# Side-chain recognition of an archaeal DUF2769 protein

The target was a DUF2769 domain-containing protein from Archaea.

Target sequence: MNKGLESKVPFIVENITRCMCPGCPVQTGSQCVNEKLGKLDEVMKNVSEGKAPKPEDVPGVYCSSGIAMCSDLDPSQVCICGSCAVWRDHNLVNGKPVYYFCQNGKAQ

Starting minibinder: SPLDHFSEEEKAVIRKILKALKLYKEQGISREDLIYIIIGQVKNWDDELDKDEVEELIEDFLDEVIDYFENALEKAAELMEKVLELRKRKANQ

Co-folded model of the target and the binder:
Amino acid sequence: MNKGLESKVPFIVENITRCMCPGCPVQTGSQCVNEKLGKLDEVMKNVSEGKAPKPEDVPGVYCSSGIAMCSDLDPSQVCICGSCAVWRDHNLVNGKPVYYFCQNGKAQ
Amino acid sequence: SPLDHFSEEEKAVIRKILKALKLYKEQGISREDLIYIIIGQVKNWDDELDKDEVEELIEDFLDEVIDYFENALEKAAELMEKVLELRKRKANQ
Repeated sequence: MNKGLESKVPFIVENITRCMCPGCPVQTGSQCVNEKLGKLDEVMKNVSEGKAPKPEDVPGVYCSSGIAMCSDLDPSQVCICGSCAVWRDHNLVNGKPVYYFCQNGKAQ
Repeated sequence: SPLDHFSEEEKAVIRKILKALKLYKEQGISREDLIYIIIGQVKNWDDELDKDEVEELIEDFLDEVIDYFENALEKAAELMEKVLELRKRKANQ
């Protein structure tokens, strides 16, 4: 009944830890992303203690959360979602959008 | 230049294919990862293309280029020509 309202990719720790976006060329030059990466260990510790993870604190899993809040990404670089277990497990190659979720929005 | 007759959008896809090859050469990603990265670039450009048909073209392309990167630009242009032919076939159905 609610399948059309739920994210195709759940925003959960398993997907956050498997996500390849932290090393993606689209993000490597972003100061905004680098700041989030520097805080990520504390974010994940708080999650292990019972806090829900927040998309604004995680520089990845845009296939679940949608367009990145950081405005200094470089989409002219190669997207590497094809190397991502989350992308493969959810068959996103046949979905919409296919790639560049950080720019195009969440998987439908 | 082997790219002169392509649109800017098509050139952008070709350049991302070349960047994916550079990742493979420089960072040692697997052949399987490289195939999926290139599939994603092509299908991001045109999501109506069939994944399996695109994959077949990409595998043939990689067989020709993976040990001989000096020809990568010309081979990537040839791959794009074959992808454009696949696209035309779909449009004529």

All structures and binding outcomes described here were computed, not measured.

## Helix 2 and the neighbouring helix 1

The first mutant, D33L+Y36M+I37V, drew a verdict of much poorer predicted binding than the starting design, the initial incumbent. Leucine at binder position 33 still met target Ser83 but could not replace the aspartate's salt bridge to Arg88. Met36 lost the tyrosine's contact with Arg88 and its backbone hydrogen bond to target Tyr99, while the shorter Val37 touched Ser83 instead of Ile80. These losses came together, so none could be blamed alone.

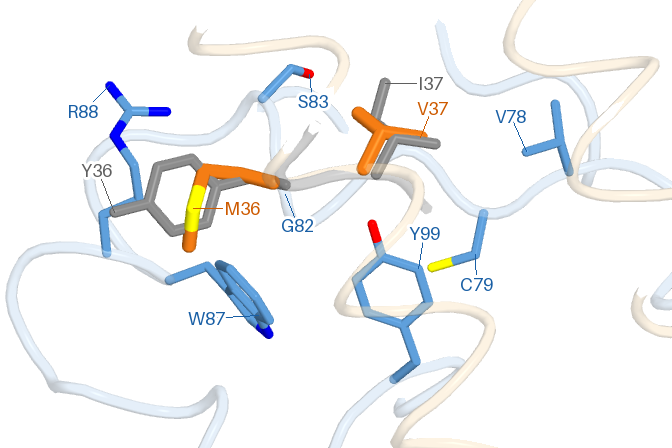
I37V and Y36M are shown near target Gly82, Trp87 and Tyr99, with old side chains gray, new ones orange and target residues blue. Each close-up shows one of several predicted models, with close polar atoms joined by dashes; the description keeps to bonds found in a majority of the models.

In terms of binding the target, K16H+E32M was predicted to be inferior to the incumbent. Binder Lys16, on helix 1, had hydrogen-bonded to target Tyr100 and the backbone of Pro75. Histidine, with less reach, bonded only to the Ser76 backbone. Met32 also gave up the glutamate's faint contact with target Arg88.

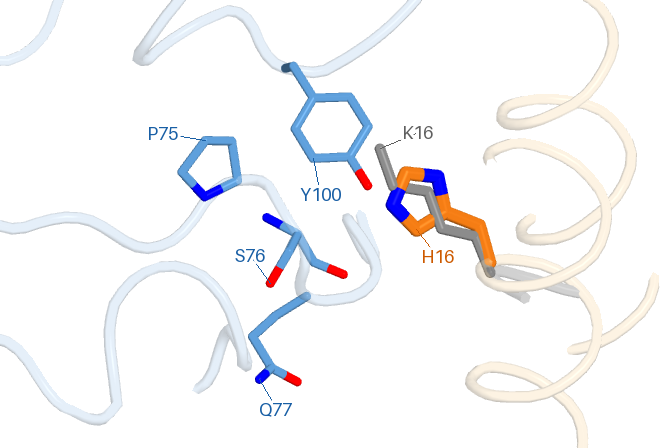
K16H is shown beside target Pro75, Ser76 and Tyr100.

L23A+E32P greatly weakened modelled binding. Binder Leu23 had covered the nonpolar target residues Pro25 and Val78, and alanine held neither. Binder Gln41 lost touch with Val78 as well. Uncovering this patch was a plausible cause, although proline at 32, which made no lasting target contact, could also have strained helix 2.

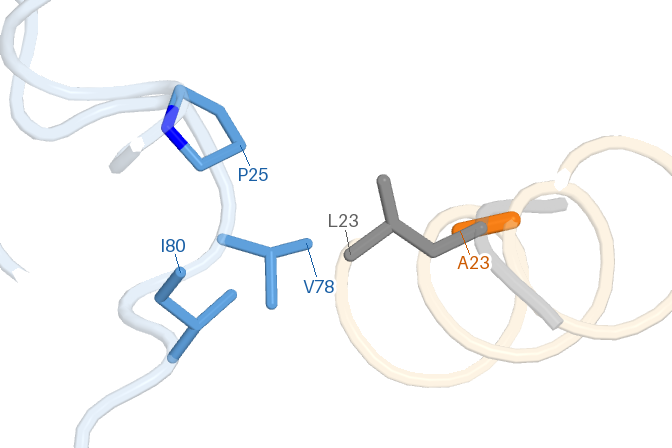
L23A is shown with target Pro25, Val78 and Ile80.

Introducing E32A+I37V lowered the predicted affinity. Valine, one carbon smaller than isoleucine, retained target Gly82 and the backbone bond to Tyr99 but no longer reached Ile80. Neighbouring binder Tyr36 lost its own backbone bond to Tyr99, and Ala32 fell short of target Arg88. Helix 2 appeared to sit less snugly.

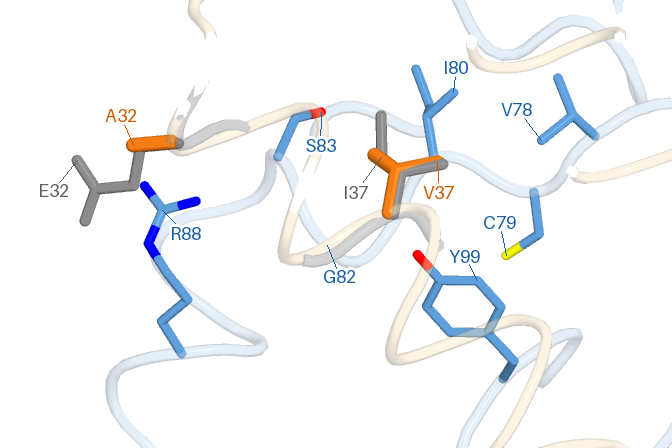
I37V and E32A are shown with target Ile80, Gly82, Arg88 and Tyr99.

## The face toward target Trp87 and Tyr99

The computed outcome for D33N+I37K+G40Y, set against the incumbent, was a large loss. The mutant could not be placed reliably on the target, so any explanation rested on the old contacts. Asn33 removed the charge that had paired with target Arg88, and Lys37 brought a charge to the site beside nonpolar Ile80. Tyr40 put a ring where glycine had skimmed target Trp87, Val98 and Tyr99, perhaps with no room to spare.

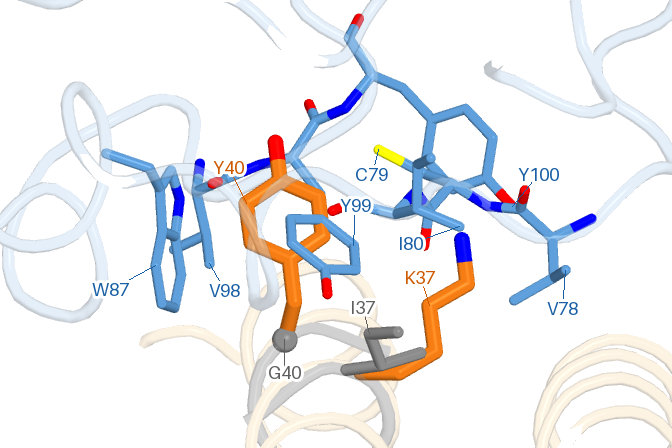
I37K and G40Y, laid onto the earlier design's pose, are shown with target Ile80, Trp87, Val98 and Tyr99.

For D33W+I39M+N44S, the verdict was sharply worsened predicted binding, again without a dependable bound structure. Tryptophan replaced the acidic partner of target Arg88 with a bulky neutral ring. Serine shortened the binder side chain that had rested against target Tyr99, and methionine altered a position that had only grazed Val93.

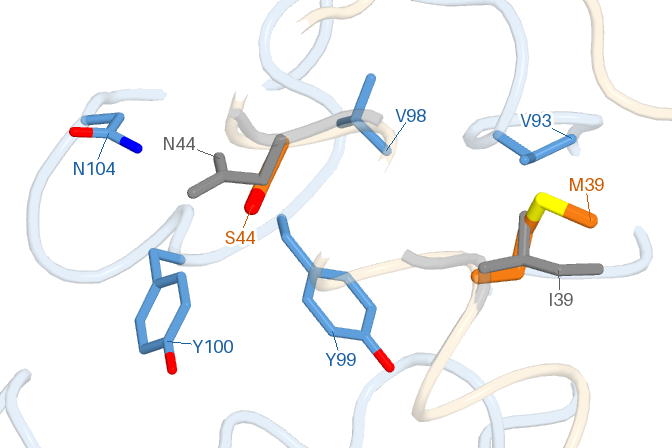
N44S and I39M are shown near target Val93, Tyr99 and Tyr100.

K16M+Y36W+G40F was expected to make the binder far inferior to the incumbent, and its placement was uncertain. Methionine lacked the amino group with which binder Lys16 had bonded to target Pro75 and Tyr100. The other mutations added bulk on successive turns of helix 2, facing target Trp87. Crowding seemed plausible, since both mutants with a ring at 40 fared badly, but neither tested that change alone.

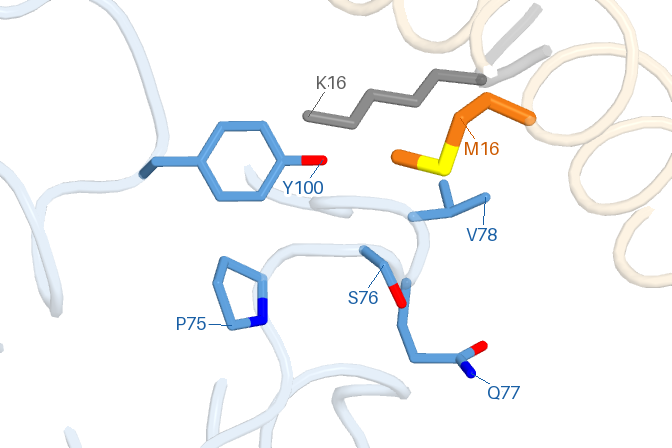
K16M is shown beside target Pro75, Ser76 and Tyr100.

## The rim and the centre of the interface

K16V+D47R left predicted binding essentially unchanged. Val16 gave up the lysine's hydrogen bonds and only brushed target Ser76, Gln77, Val78 and Tyr100, while binder Gln41 lost Val78. In the loop after helix 2, Arg47 exchanged the aspartate's salt bridge with target Lys96 for simple contact with it and a hydrogen bond to the Gly95 backbone. Either the effects offset each other or the original polar contacts mattered less than they appeared to. The mutant was not adopted.

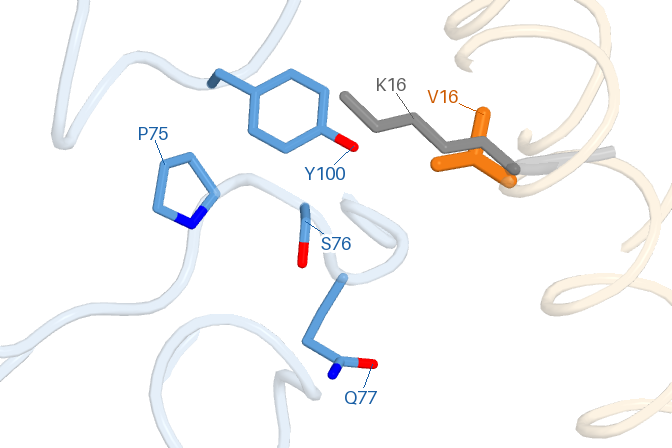
K16V is shown with target Pro75, Ser76, Gln77 and Tyr100.

Introducing Y36G+Q41E raised the predicted affinity, and this mutant became the incumbent. Gly36 lay only lightly against target Gly82, Trp87 and Tyr99, giving up the tyrosine's packing and backbone bond. Glu41 kept the glutamine's contacts with target Val78, Tyr99 and Tyr100, including the hydrogen bond to Tyr100, but lost the bond to the Cys79 backbone. Elsewhere, binder Ile37 gained target Ser83, and binder Lys16 traded packing against Tyr100 for a bond to the Gln77 backbone.

The contacts did not readily explain the gain. Removing the ring may have let helix 2 settle differently, or the carboxylate may have accepted the Tyr100 hydrogen bond more strongly.

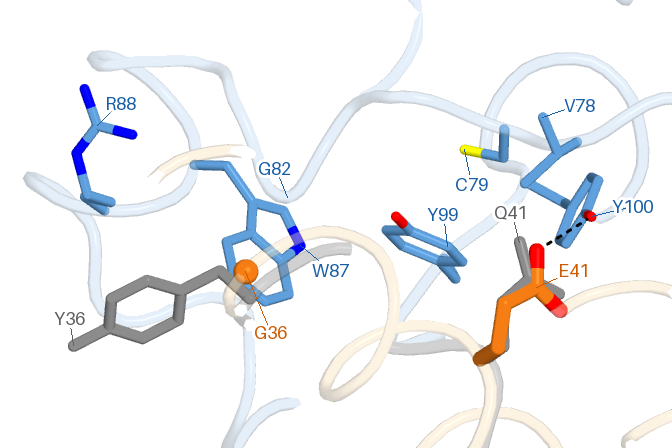
Q41E and Y36G are shown with target Val78, Gly82, Trp87, Tyr99 and Tyr100.

Against this new incumbent, the computed outcome for N44H+K90A was a wash, and neither mutation was retained. Histidine preserved the asparagine's contact with target Tyr99 and extended it to Tyr100, to no evident advantage. Binder position 90, on helix 4, had no persistent target contact as lysine or alanine.

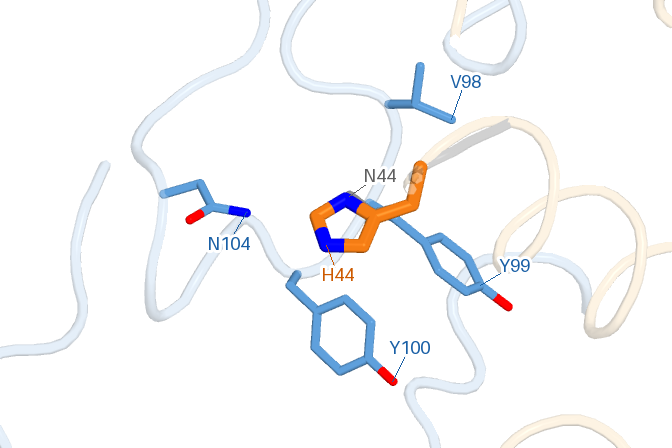
N44H is shown beside target Tyr99 and Tyr100.

The verdict on A20N+I39L+E48Y was a steep fall in predicted binding, with no trustworthy arrangement of the complex. Binder Ala20 and Ile39 had merely skirted target Val78 and Val93, respectively, and Glu48 had made no sustained contact. Such slight contacts left the result unexplained, though a larger, polar asparagine might have fitted poorly beside Val78.

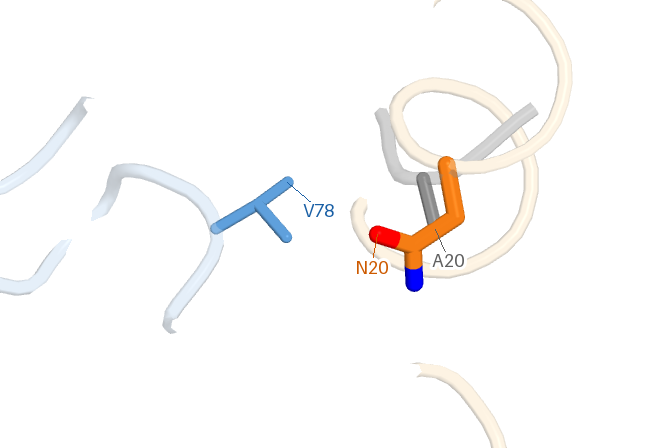
A20N is shown next to target Val78.

In terms of modelled binding, E41I+K43W fell far below the incumbent and yielded no credible complex. Isoleucine at binder position 41 could not hydrogen-bond to target Tyr100 as glutamine and glutamate both had. At 43, a broad, rigid tryptophan replaced a flexible lysine that had lain against target Val93 and Val98. Either a lost bond or a poor fit could have been responsible.

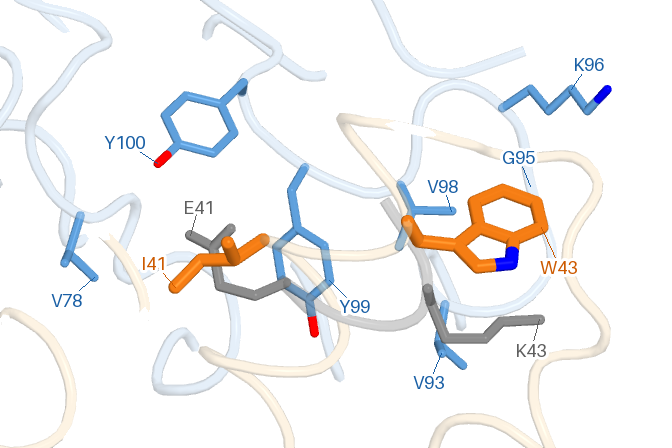
E41I and K43W are shown with target Val93, Val98, Tyr99 and Tyr100.

## The target segment from Pro75 to Ser83

K16L+L23N+I37F severely weakened predicted binding and left the binder's position unresolved. Leu16 could not supply the lysine's hydrogen bonds, although the earlier valine mutant had managed without them. Asn23 made the partner of target Pro25 and Val78 polar, and Phe37 enlarged a side chain already fitted against Ile80, Gly82 and Ser83. Disturbing both nonpolar sites offered a reasonable explanation.

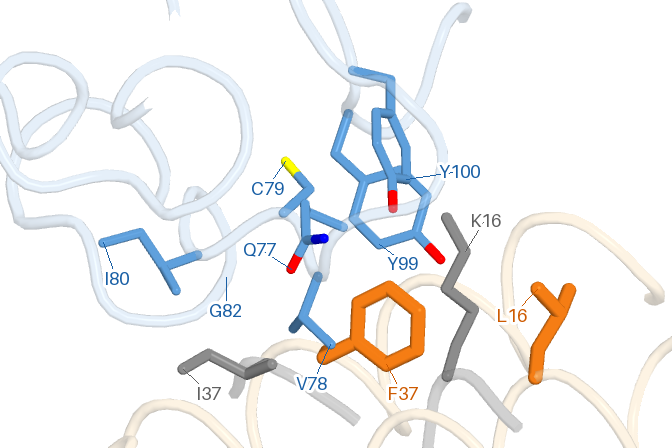
I37F and K16L are shown with target Gln77, Ile80, Gly82 and Tyr100.

Introducing K16E+I37T+E41Q greatly lowered the expected affinity, and no convincing bound structure emerged. Glu16 reversed the charge facing backbone carbonyls of the target's Pro75 loop, and Thr37 offered a smaller, more polar surface to Ile80. Gln41 restored a residue that the starting design had accommodated, making the other mutations likelier culprits without isolating either.

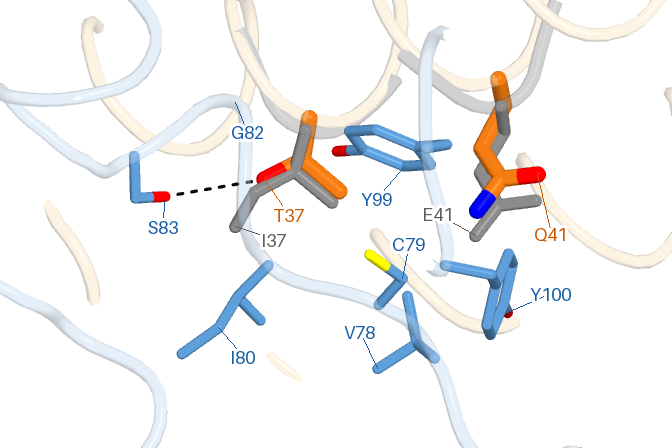
I37T and E41Q are shown with target Val78, Ile80, Tyr99 and Tyr100.

The predicted outcome for I37V+N44L, relative to the incumbent, was a loss. This time Val37 kept target Ile80 and Gly82 but lost Ser83, and binder Glu41 slipped off Val78. Leu44 touched both target Tyr99 and Tyr100, where asparagine had touched only Tyr99. Every mutant carrying Val37 had now fallen behind, suggesting that isoleucine filled this site better, though valine was never tried alone.

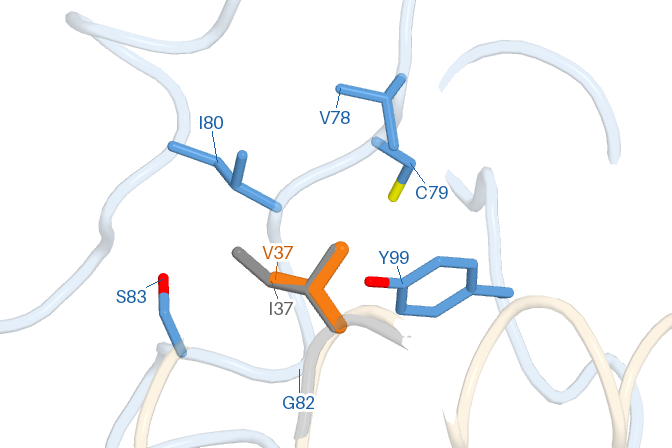
I37V is shown with target Ile80, Gly82, Ser83 and Tyr99.

For K19Q+E64D+I66L, the verdict was improved predicted binding, and all three mutations were carried forward. Binder Lys19 had bonded to the backbone of target Ser76 and leaned on Val78. Glutamine, whose amide can both donate and accept hydrogen bonds, kept these interactions while adding a bond to the Val78 backbone and contact with Gln77. Binder Lys16 exchanged its Gln77 backbone bond for packing against Gln77 and Val78, and Glu41 gained a bond to the target Cys79 backbone. Positions 64 and 66, on helix 3, stayed clear of the target. Gln19 was thus the likeliest contributor, although indirect effects of the others remained possible.

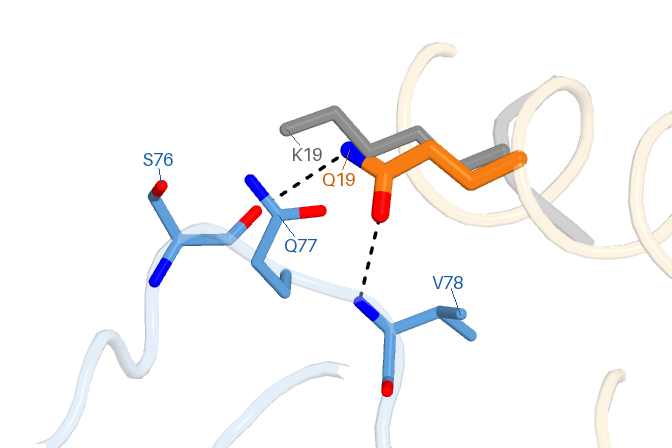
K19Q is shown with target Ser76, Gln77 and Val78.

## What the target wanted from a binder

The best design carried K19Q+Y36G+Q41E+E64D+I66L. It was predicted to bind better than the starting design, with a confidently modelled interface.

Final sequence: SPLDHFSEEEKAVIRKILQALKLYKEQGISREDLIGIIIGEVKNWDDELDKDEVEELIEDFLDDVLDYFENALEKAAELMEKVLELRKRKANQ

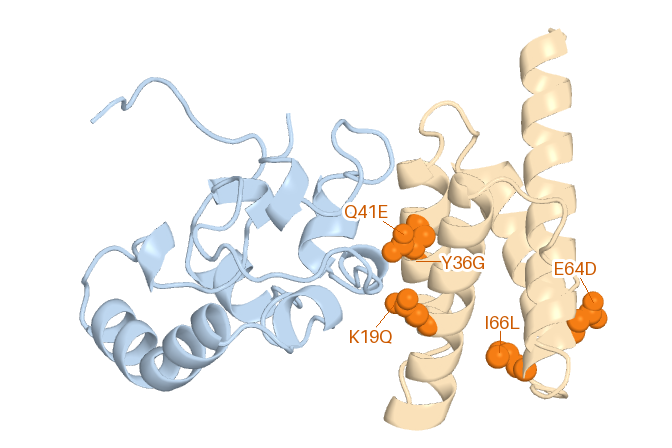
The whole final complex is shown with the target pale blue, the binder pale orange and side chains that differ from the start as orange spheres.

The predictions favored nonpolar side chains of matched size at the heart of the interface: binder Leu23 over target Pro25 and Val78, and Ile37 against Ile80, Gly82 and Ser83. They favored polar partners along the target's exposed loop backbone, with Gln19 bonding to Ser76 and Val78, and Glu41 engaging Cys79 and the Tyr100 side chain. Binder Lys16 bridged target Pro75 and Tyr100, although valine was tolerated there alongside D47R.

Around this centre, the best design kept acidic Asp33 opposite target Arg88, Lys43 along Val93 and Val98, Lys51 against Val93, and glycines at 36 and 40 facing Trp87 and Tyr99. Binder positions 44 and 47 appeared more permissive, accepting histidine and arginine without a net predicted change.

The predictions disfavored mutants that placed rings at binder positions 40 or 43, removed the acid at 33, shrank Leu23 or made it polar, replaced Ile37, or stripped the hydrogen-bonding group from 41. Because every mutant combined several mutations, these preferences remained inferences about individual positions.